The target is an aminopeptidase from Enterococcus, or possibly one domain of it.

Target sequence: MGWMDQLKENFSFSELTGLYQAYQKGNLDIKGLLNNDFLKKYTDFADLDAFMAKLGIKDENQIMDFLKDRGNRQKADQVVNAHTQFDSVIAMLKKALNQ

Starting binder sequence: MSRKERIQARLDRLIARHDRLLRQAENSEAAYQRARSEGRLSPSLRREFARIPYRLMRQIKRAQAQIQRLMDMS

A model of the two together, with the target as the first chain:
């Protein structure tokens, strides 16, 4: 992996921590971001409940706490890669934020 | 200040440091590319530029580990 590829991975970590800070401050509306229109356009999920079920969680308030664990992020990335056009859960959340 | 607030404050500082280190790495790459394109890349300067990413990446990874530990505690 080249120097620039390593640097890009570290910017992805920066994006995760930014989302986590926003969530901790009450400034991140996951249900609004991963709404049905977004999910139907970019994923094979009918709704947010279907996505959360693949992760083994029951409501959107658990998503960011789930993602703070490195192993859970890897699991979420596998689910996202299998069911969406994105390579990672962070990439999907970024796309939703820019809608 | 509560324990939660102390952890959050330290987390905010480490995230800021991590972001500064990333910008320093970006600036170093830009400076390297500029020196290369302007024909100012002597052998000694090339060796200097080769060491900067190593140092910065170690600091970046250390900051990430610290951030992850604090996130795990919160």
């Amino acid at each position: 992996m080249g120097w620039m590829d390593q640097l890009k991975e570290n910017f992805s970590f920066s994006e995760l921590t930014g989302l986590y800070q926003a969530y901790q401050k009450g400034n991140l509306d996951i249900k609004g971001l991963l709404n049905n229109d977004f999910l139907k356009k970019y994923t094979d999920f009918a709704d947010l409940d279907a996505f959360m079920a693949k992760l083994g969680i029951k409501d959107e308030n658990q998503i960011m706490d789930f993602l703070k664990d490195r192993g859970n992020r890897q699991k979420a990335d596998q689910v996202v890669n299998a069911h969406t056009q994105f390579d990672s859960v962070i990439a999907m959340l970024k796309k939703a934020l820019n809608q | 200040m509560s324990r939660k607030e102390r952890i959050q404050a330290r987390l905010d500082r480490l995230i800021a440091r991590h972001d500064r280190l990333l910008r320093q790495a970006e600036n170093s790459e830009a400076a390297y590319q500029r020196a290369r394109s302007e024909g100012r890349l002597s052998p000694s300067l090339r060796r200097e530029f080769a060491r900067i990413p190593y140092r910065l990446m170690r600091q970046i990874k250390r900051a990430q580990a610290q951030i992850q530990r604090l996130m795990d505690m919160s």

All structures and changes in binding described here come from computation, not experiment.

The first variant combines H18→M in the binder's first helix with I60→V in its second, and is inferior by the score to the starting design, which remains the baseline. In that design, H18 rests against target F13 and S14, and I60 against target N10. Losing the histidine ring or shortening the isoleucine may loosen this fit, but the variant cannot be placed reliably on the target.

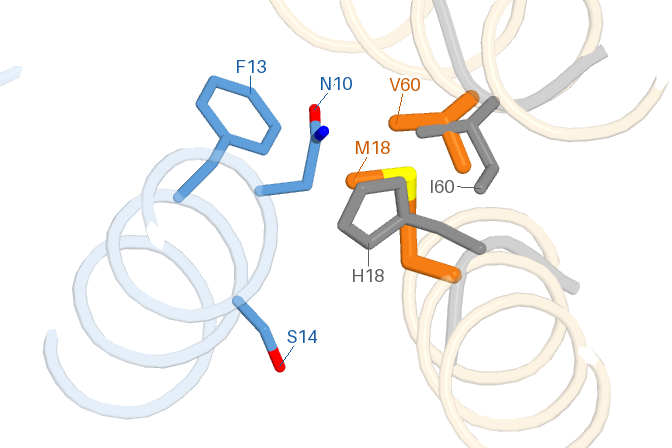
H18→M and I60→V overlaid on the baseline pose near target N10, F13 and S14, with old side chains gray, new ones orange and target residues blue. Each close-up shows one of several predicted models, with close polar atoms joined by dashes; the text goes by what most predictions agree on, which may be fewer bonds.

With E26→M and M57→Y, the score is essentially unchanged, and the baseline stays. M26 leans on target L7, whereas E26 lay against target F11. Y57 covers target W3 and Q6 as methionine did, suggesting room for a ring there. Elsewhere, binder A25 leaves target L7, and binder E29 loses its hydrogen bond to target W3.

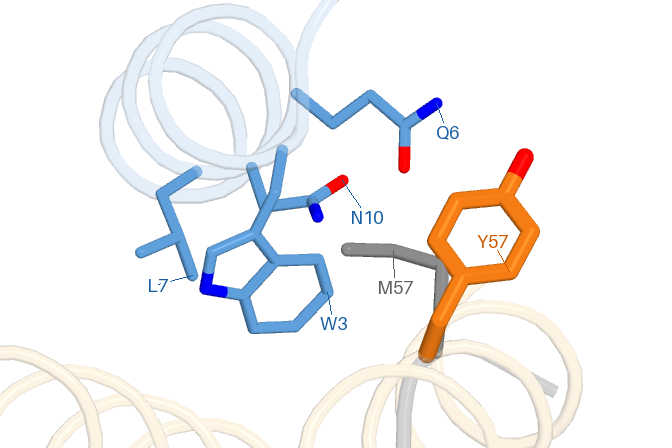
M57→Y beside target W3, Q6, L7 and N10.

Pairing A25→I with K61→E is expected to reduce affinity greatly. The small A25 fits against target W3 and L7, where a branched side chain may be crowded. K61 donates a hydrogen bond to target N10, which glutamate cannot do. Either could matter, as the model finds no dependable pose.

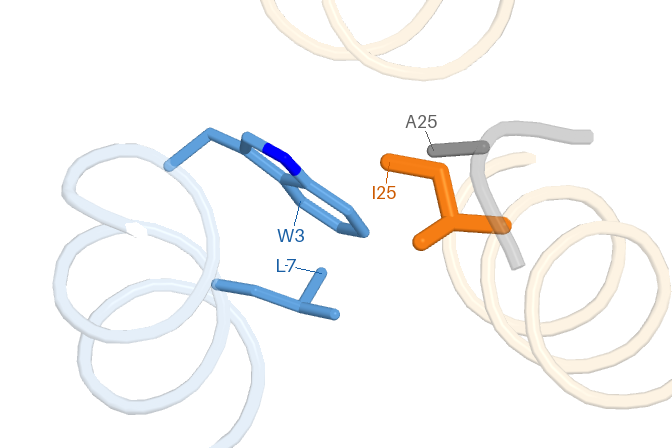
A25→I beside target W3 and L7.

A variant carrying L11→F and I67→V is inferior by the score. In the baseline, L11 meets target Y20 and I67 meets target F13, both aliphatic groups against aromatic rings. One replacement adds bulk and the other removes it, so either might spoil the fit, although the new contacts are uncertain.

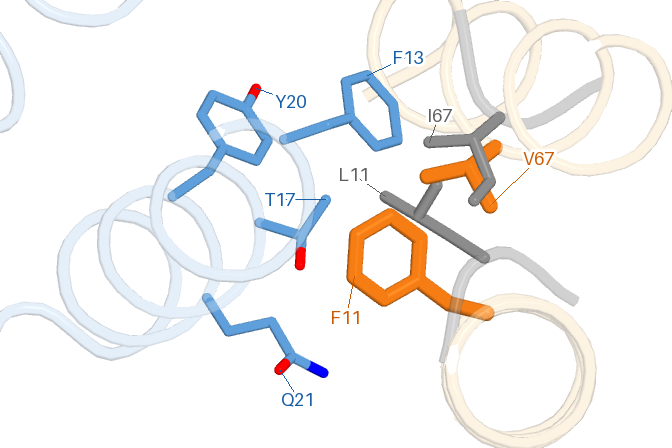
I67→V and L11→F near target F13, T17, Y20 and Q21.

Reduced affinity is also expected from E29→M with I60→Y. E29 lies against target M4 and accepts a hydrogen bond from target W3, a role for which methionine is poorly suited. Tyrosine puts a large ring where I60 meets target N10. No reliable pose emerges, and both variants altering I60 have now fared poorly, though each with a second replacement.

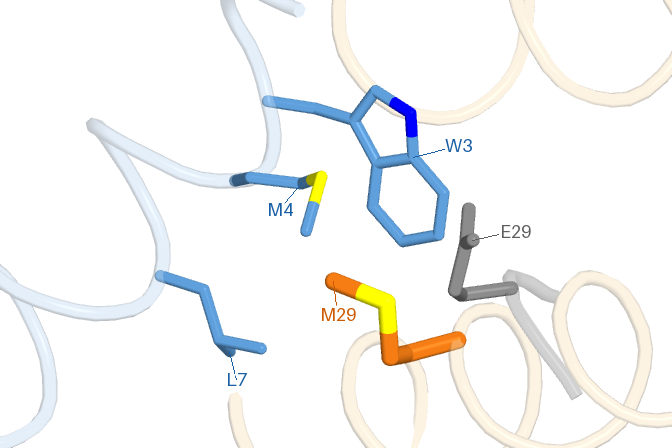
E29→M beside target W3, M4 and L7.

The combination of R36→K and P53→M is superior by the score and becomes the baseline. Neither arginine nor lysine at 36, in the first helix, keeps contact with the target. M53, in the second, packs against target W3 as proline did, but its flexible side chain may fit the ring better, and methionine is more favorable within a helix. Binder Q8 gains a hydrogen bond to target Q21, while binder A25 and E29 lose their contacts with target W3.

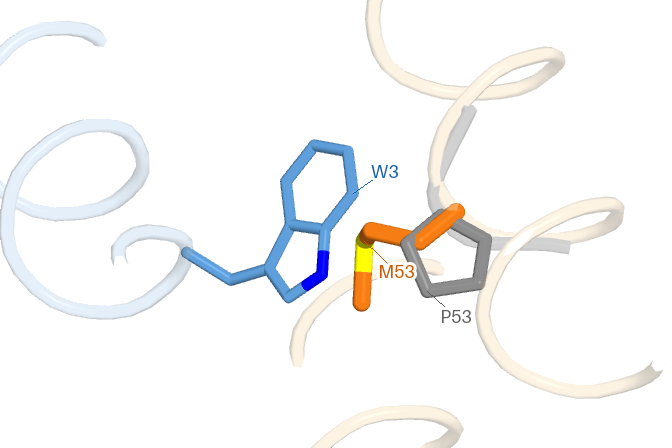
P53→M beside target W3.

Introducing A25→F and M71→R gives a variant that is far inferior by the score. A25 only grazes target L7, while M71 lies against target Y20 and K68 and forms a backbone hydrogen bond with the latter. The pose becomes uncertain. Phenylalanine may be too large, like the earlier isoleucine, and arginine would bring a positive charge close to the target's lysine.

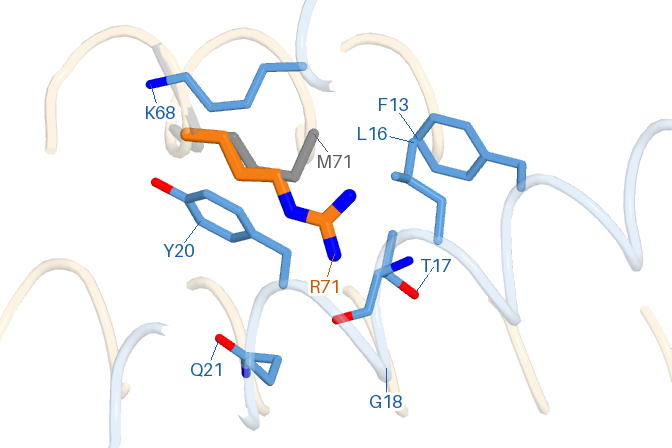
M71→R overlaid on the baseline pose near target F13, L16, T17, G18, Y20, Q21 and K68.

Together, L22→F and Y54→H are expected to reduce affinity. F22 retains the leucine's contacts with target N10 and F11 and also reaches target M4 and L7, while H54 gives up a faint contact with target W3. However, the binder shifts, and its D12 and I15 lose their hold on target Q21. The larger ring may gain local contact at the expense of the fit farther along the helix.

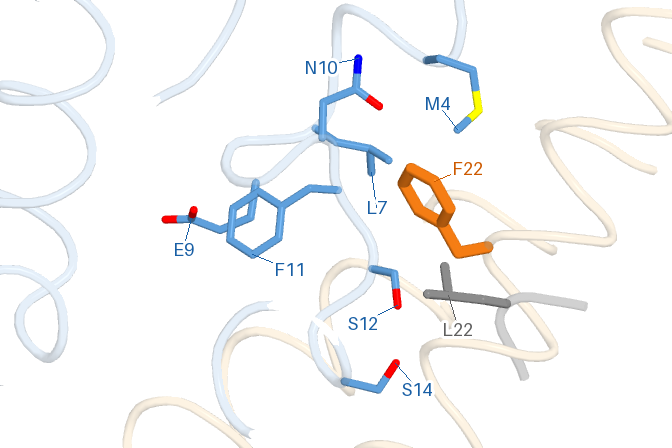
L22→F among target M4, L7, E9, N10, F11, S12 and S14.

A large reduction in affinity is predicted for K61→R with Q68→M. R61 hydrogen bonds to target Q6 instead of N10 and approaches target R70, which carries the same charge. M68 packs against target F13 and K68 but cannot make the glutamine's hydrogen bond to that lysine's backbone. Binder Q8 and D12 also lose their bonds to target Q21. The added nonpolar contact apparently does not offset these costs.

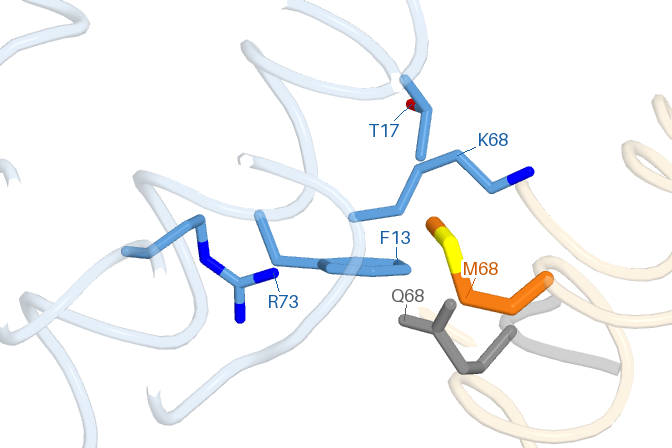
Q68→M near target F13, T17, K68 and R73.

The variant with R46→Y and M71→V is far inferior by the score. R46, in the second helix, only brushes target M1, whereas M71 spans target Y20 and K68. Valine is shorter and less suited to a helix, so it may fail to bridge them, but there is no trustworthy pose to confirm this.

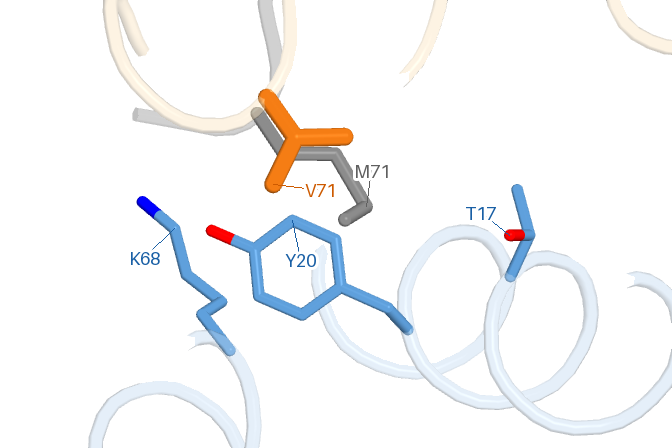
M71→V near target T17, Y20 and K68.

Affinity is expected to fall sharply with L11→A and Q64→K. Position 11 has only marginal contact with target Q21 before and after. K64 stays against target F13 but exchanges the glutamine's hydrogen bond to target N10 for a salt bridge with target E9. Binder D12 gains another salt bridge, to target K25, while binder Q8 loses its bond to target Q21. Exposed ion pairs may be poor compensation, and the smaller alanine may also weaken the binder's own packing.

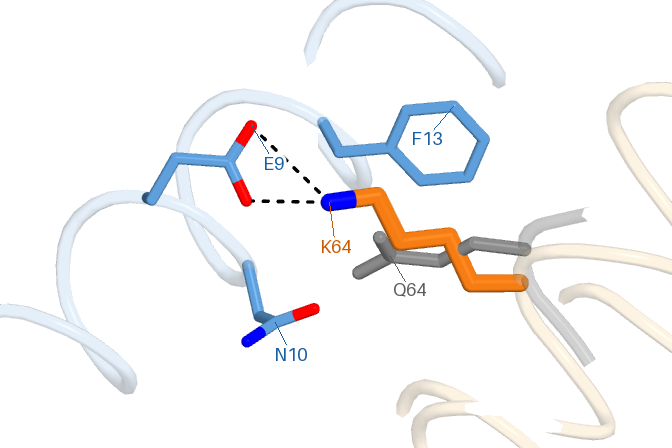
Q64→K near target E9, N10 and F13.

Placing two positive charges side by side, M53→K and Y54→R, proves inferior by the score. K53 still lies against target W3, but R54 loses the tyrosine's slight contact with it. Binder E29 regains its bond to that ring, while binder Q8 loses target Q21 and binder M57 loses target L7. Uncharged side chains may suit this largely nonpolar patch better.

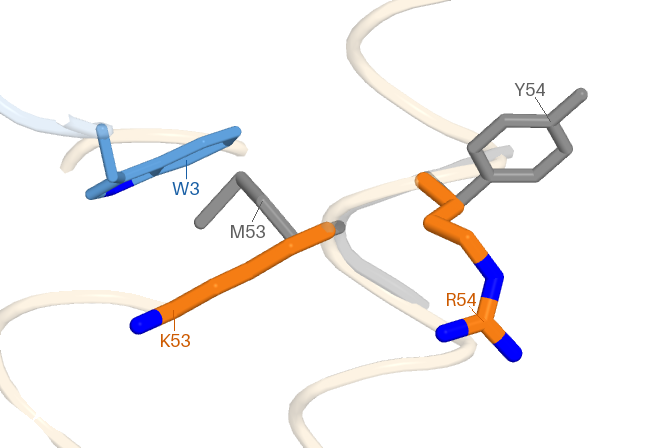
M53→K and Y54→R beside target W3.

The replacements E26→Q and A50→K are expected to enhance affinity, and both enter the baseline. Q26 rests on target F11 just as glutamate did, and position 50 has no lasting target contact as either residue. The contacts do not explain the gain: binder Q8 loses its bond to target Q21, binder M71 leaves target Y20, and binder D72 comes near the similarly charged target D69.

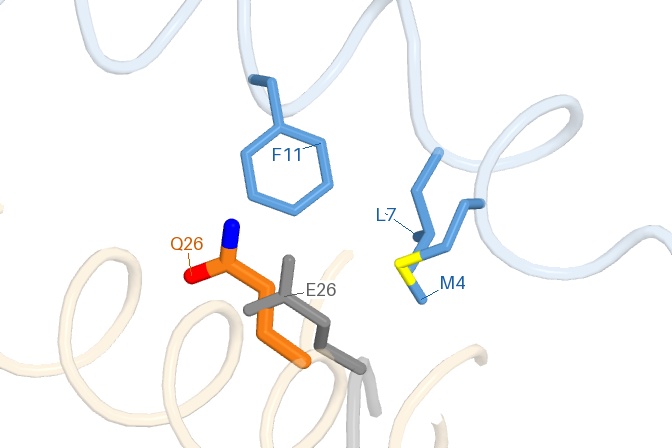
E26→Q near target M4, L7 and F11.

Combining H18→L with M53→D is far inferior by the score and leaves the pose unresolved. In the baseline, H18 sits against the polar target residues N10 and S14, and M53 against the nonpolar M1 and W3. Each replacement plausibly mismatches its surroundings, with leucine facing polar groups and aspartate facing a hydrophobic surface.

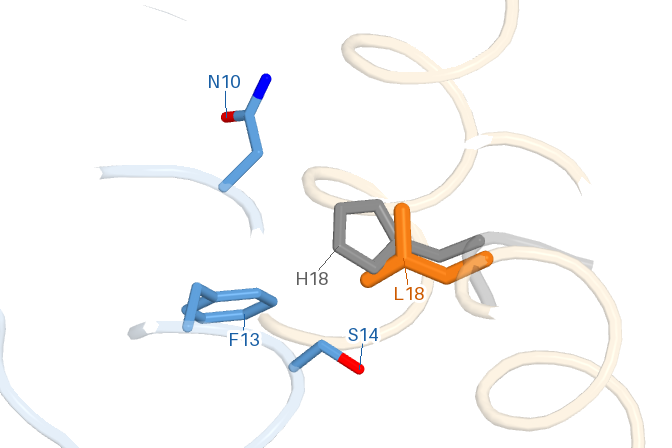
H18→L near target N10, F13 and S14.

For D12→Y with I15→Q, the expectation is reduced affinity. Y12 only skims target Q21, to which aspartate was hydrogen bonded. Q15 stays against target T17 and adds a hydrogen bond to it, but loses the isoleucine's contact with Q21. Both replacements thus withdraw from the same target residue, which may outweigh the new bond.

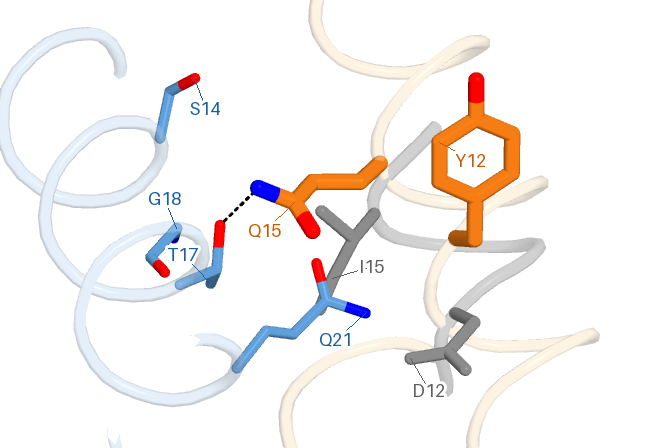
I15→Q and D12→Y near target S14, T17, G18 and Q21.

By the score, Y54→L with Q68→A is far inferior. L54 preserves the tyrosine's packing against target W3. Alanine at 68, however, loses hydrogen bonds to target R73 and the backbone of target K68, and makes no steady contact in their place. This is the likelier cause, and the decline comes even though binder D72 trades its proximity to target D69 for a salt bridge with target K68.

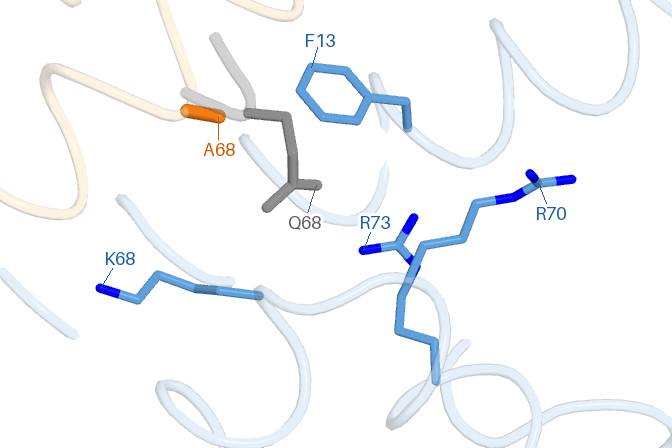
Q68→A near target F13, K68, R70 and R73.

The pair E29→K and Q64→N is expected to reduce affinity. K29 rests on target W3, whereas glutamate lay against target M4. N64 keeps both the hydrogen bond to target N10 and the contact with target F13, and binder H18 and S74 gain bonds to target N10 and Y20, respectively. The charge reversal or the shorter amide may carry a cost, but the contacts do not reveal it.

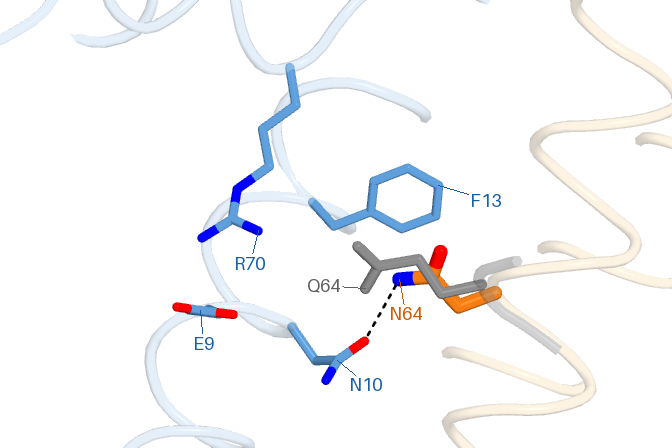
Q64→N near target E9, N10, F13 and R70.

With D12→K and M53→S, a steep reduction in affinity is expected. K12 loses the aspartate's hydrogen bond to target Q21. S53 still touches target W3 but, unlike methionine, does not reach target M1, and offers little nonpolar surface. The binder is probably weakened at two distant sites, despite the return of the bond between its E29 and target W3.

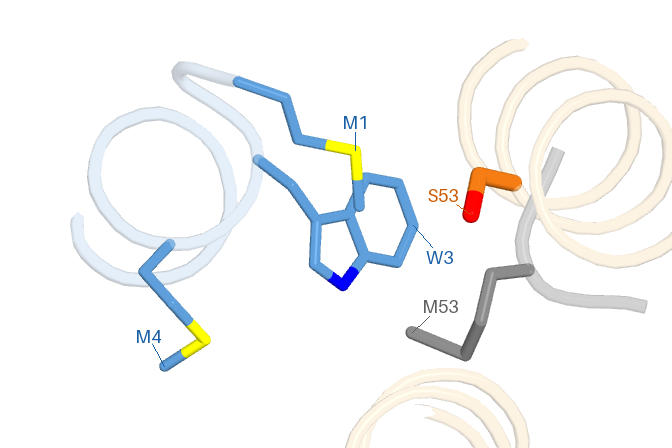
M53→S near target M1, W3 and M4.

Restoring glutamate with Q26→E, together with D72→N, is superior by the score, and both replacements are kept. Position 26 remains against target F11. N72 only lightly touches target K68, but the neutral amide removes the like-charge pairing with target D69, a plausible source of the gain. Binder Q8 and S74 gain hydrogen bonds to target Q21 and Y20, respectively, and binder M71 returns to Y20, although binder Q68 loses its bond to target R73.

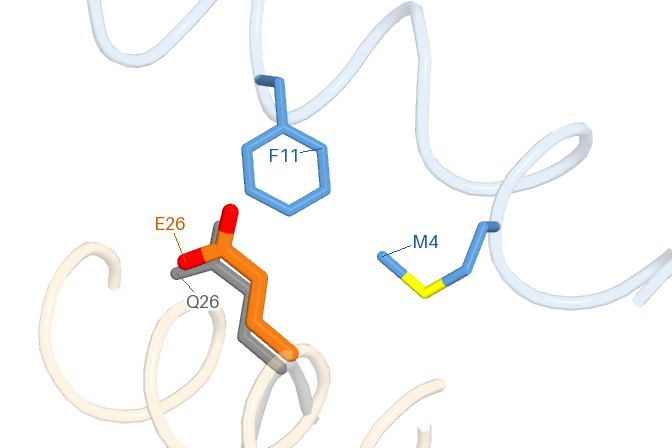
Q26→E near target M4 and F11.

This variant is the best overall, far superior to the starting design by the score, and its interface is modelled with confidence. It carries R36→K, A50→K, P53→M and D72→N, with K50 now resting against target W3.

Final binder sequence: MSRKERIQARLDRLIARHDRLLRQAENSEAAYQRAKSEGRLSPSLRREFKRIMYRLMRQIKRAQAQIQRLMNMS

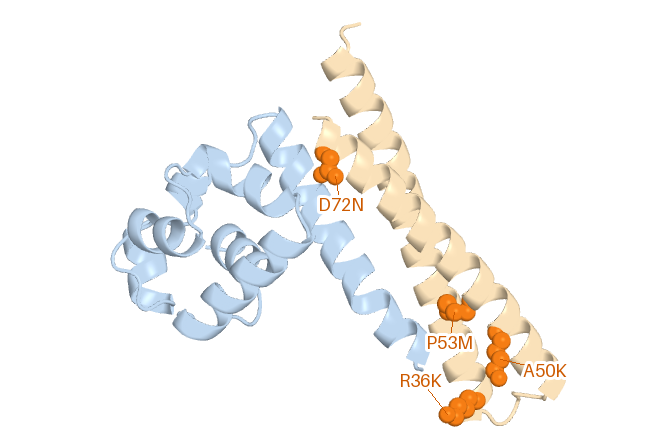
The final complex, with the target pale blue, the binder pale orange and side chains that differ from the start shown as orange spheres.

The predictions favor a binder whose two helices combine nonpolar packing with a few well-placed hydrogen bonds, although every variant pairs two replacements, so preferences at single positions are inferences. Target W3 is best covered by methionine at binder position 53, supported by methionine, or perhaps tyrosine, at 57. Along the middle, binder I15, L22, I60 and I67 supply aliphatic packing against target T17, F11, L7 and F13, respectively, while binder H18 fits against target N10 and S14. Binder M71 provides the long, uncharged side chain that spans target Y20 and K68.

The favored polar contacts join binder Q8 and D12 to target Q21, binder D19 to target S14, binder Q64 to target N10, and binder Q68 to the backbone of target K68. A neutral residue at binder position 72 appears to suit the neighborhood of target D69. The predictions argue against extra bulk at binder positions 22 and 25, charged or small polar residues at 53, loss of the glutamines at 64 and 68, and arginine or valine at 71. They also discourage gaining a new contact or salt bridge at the cost of these established interactions.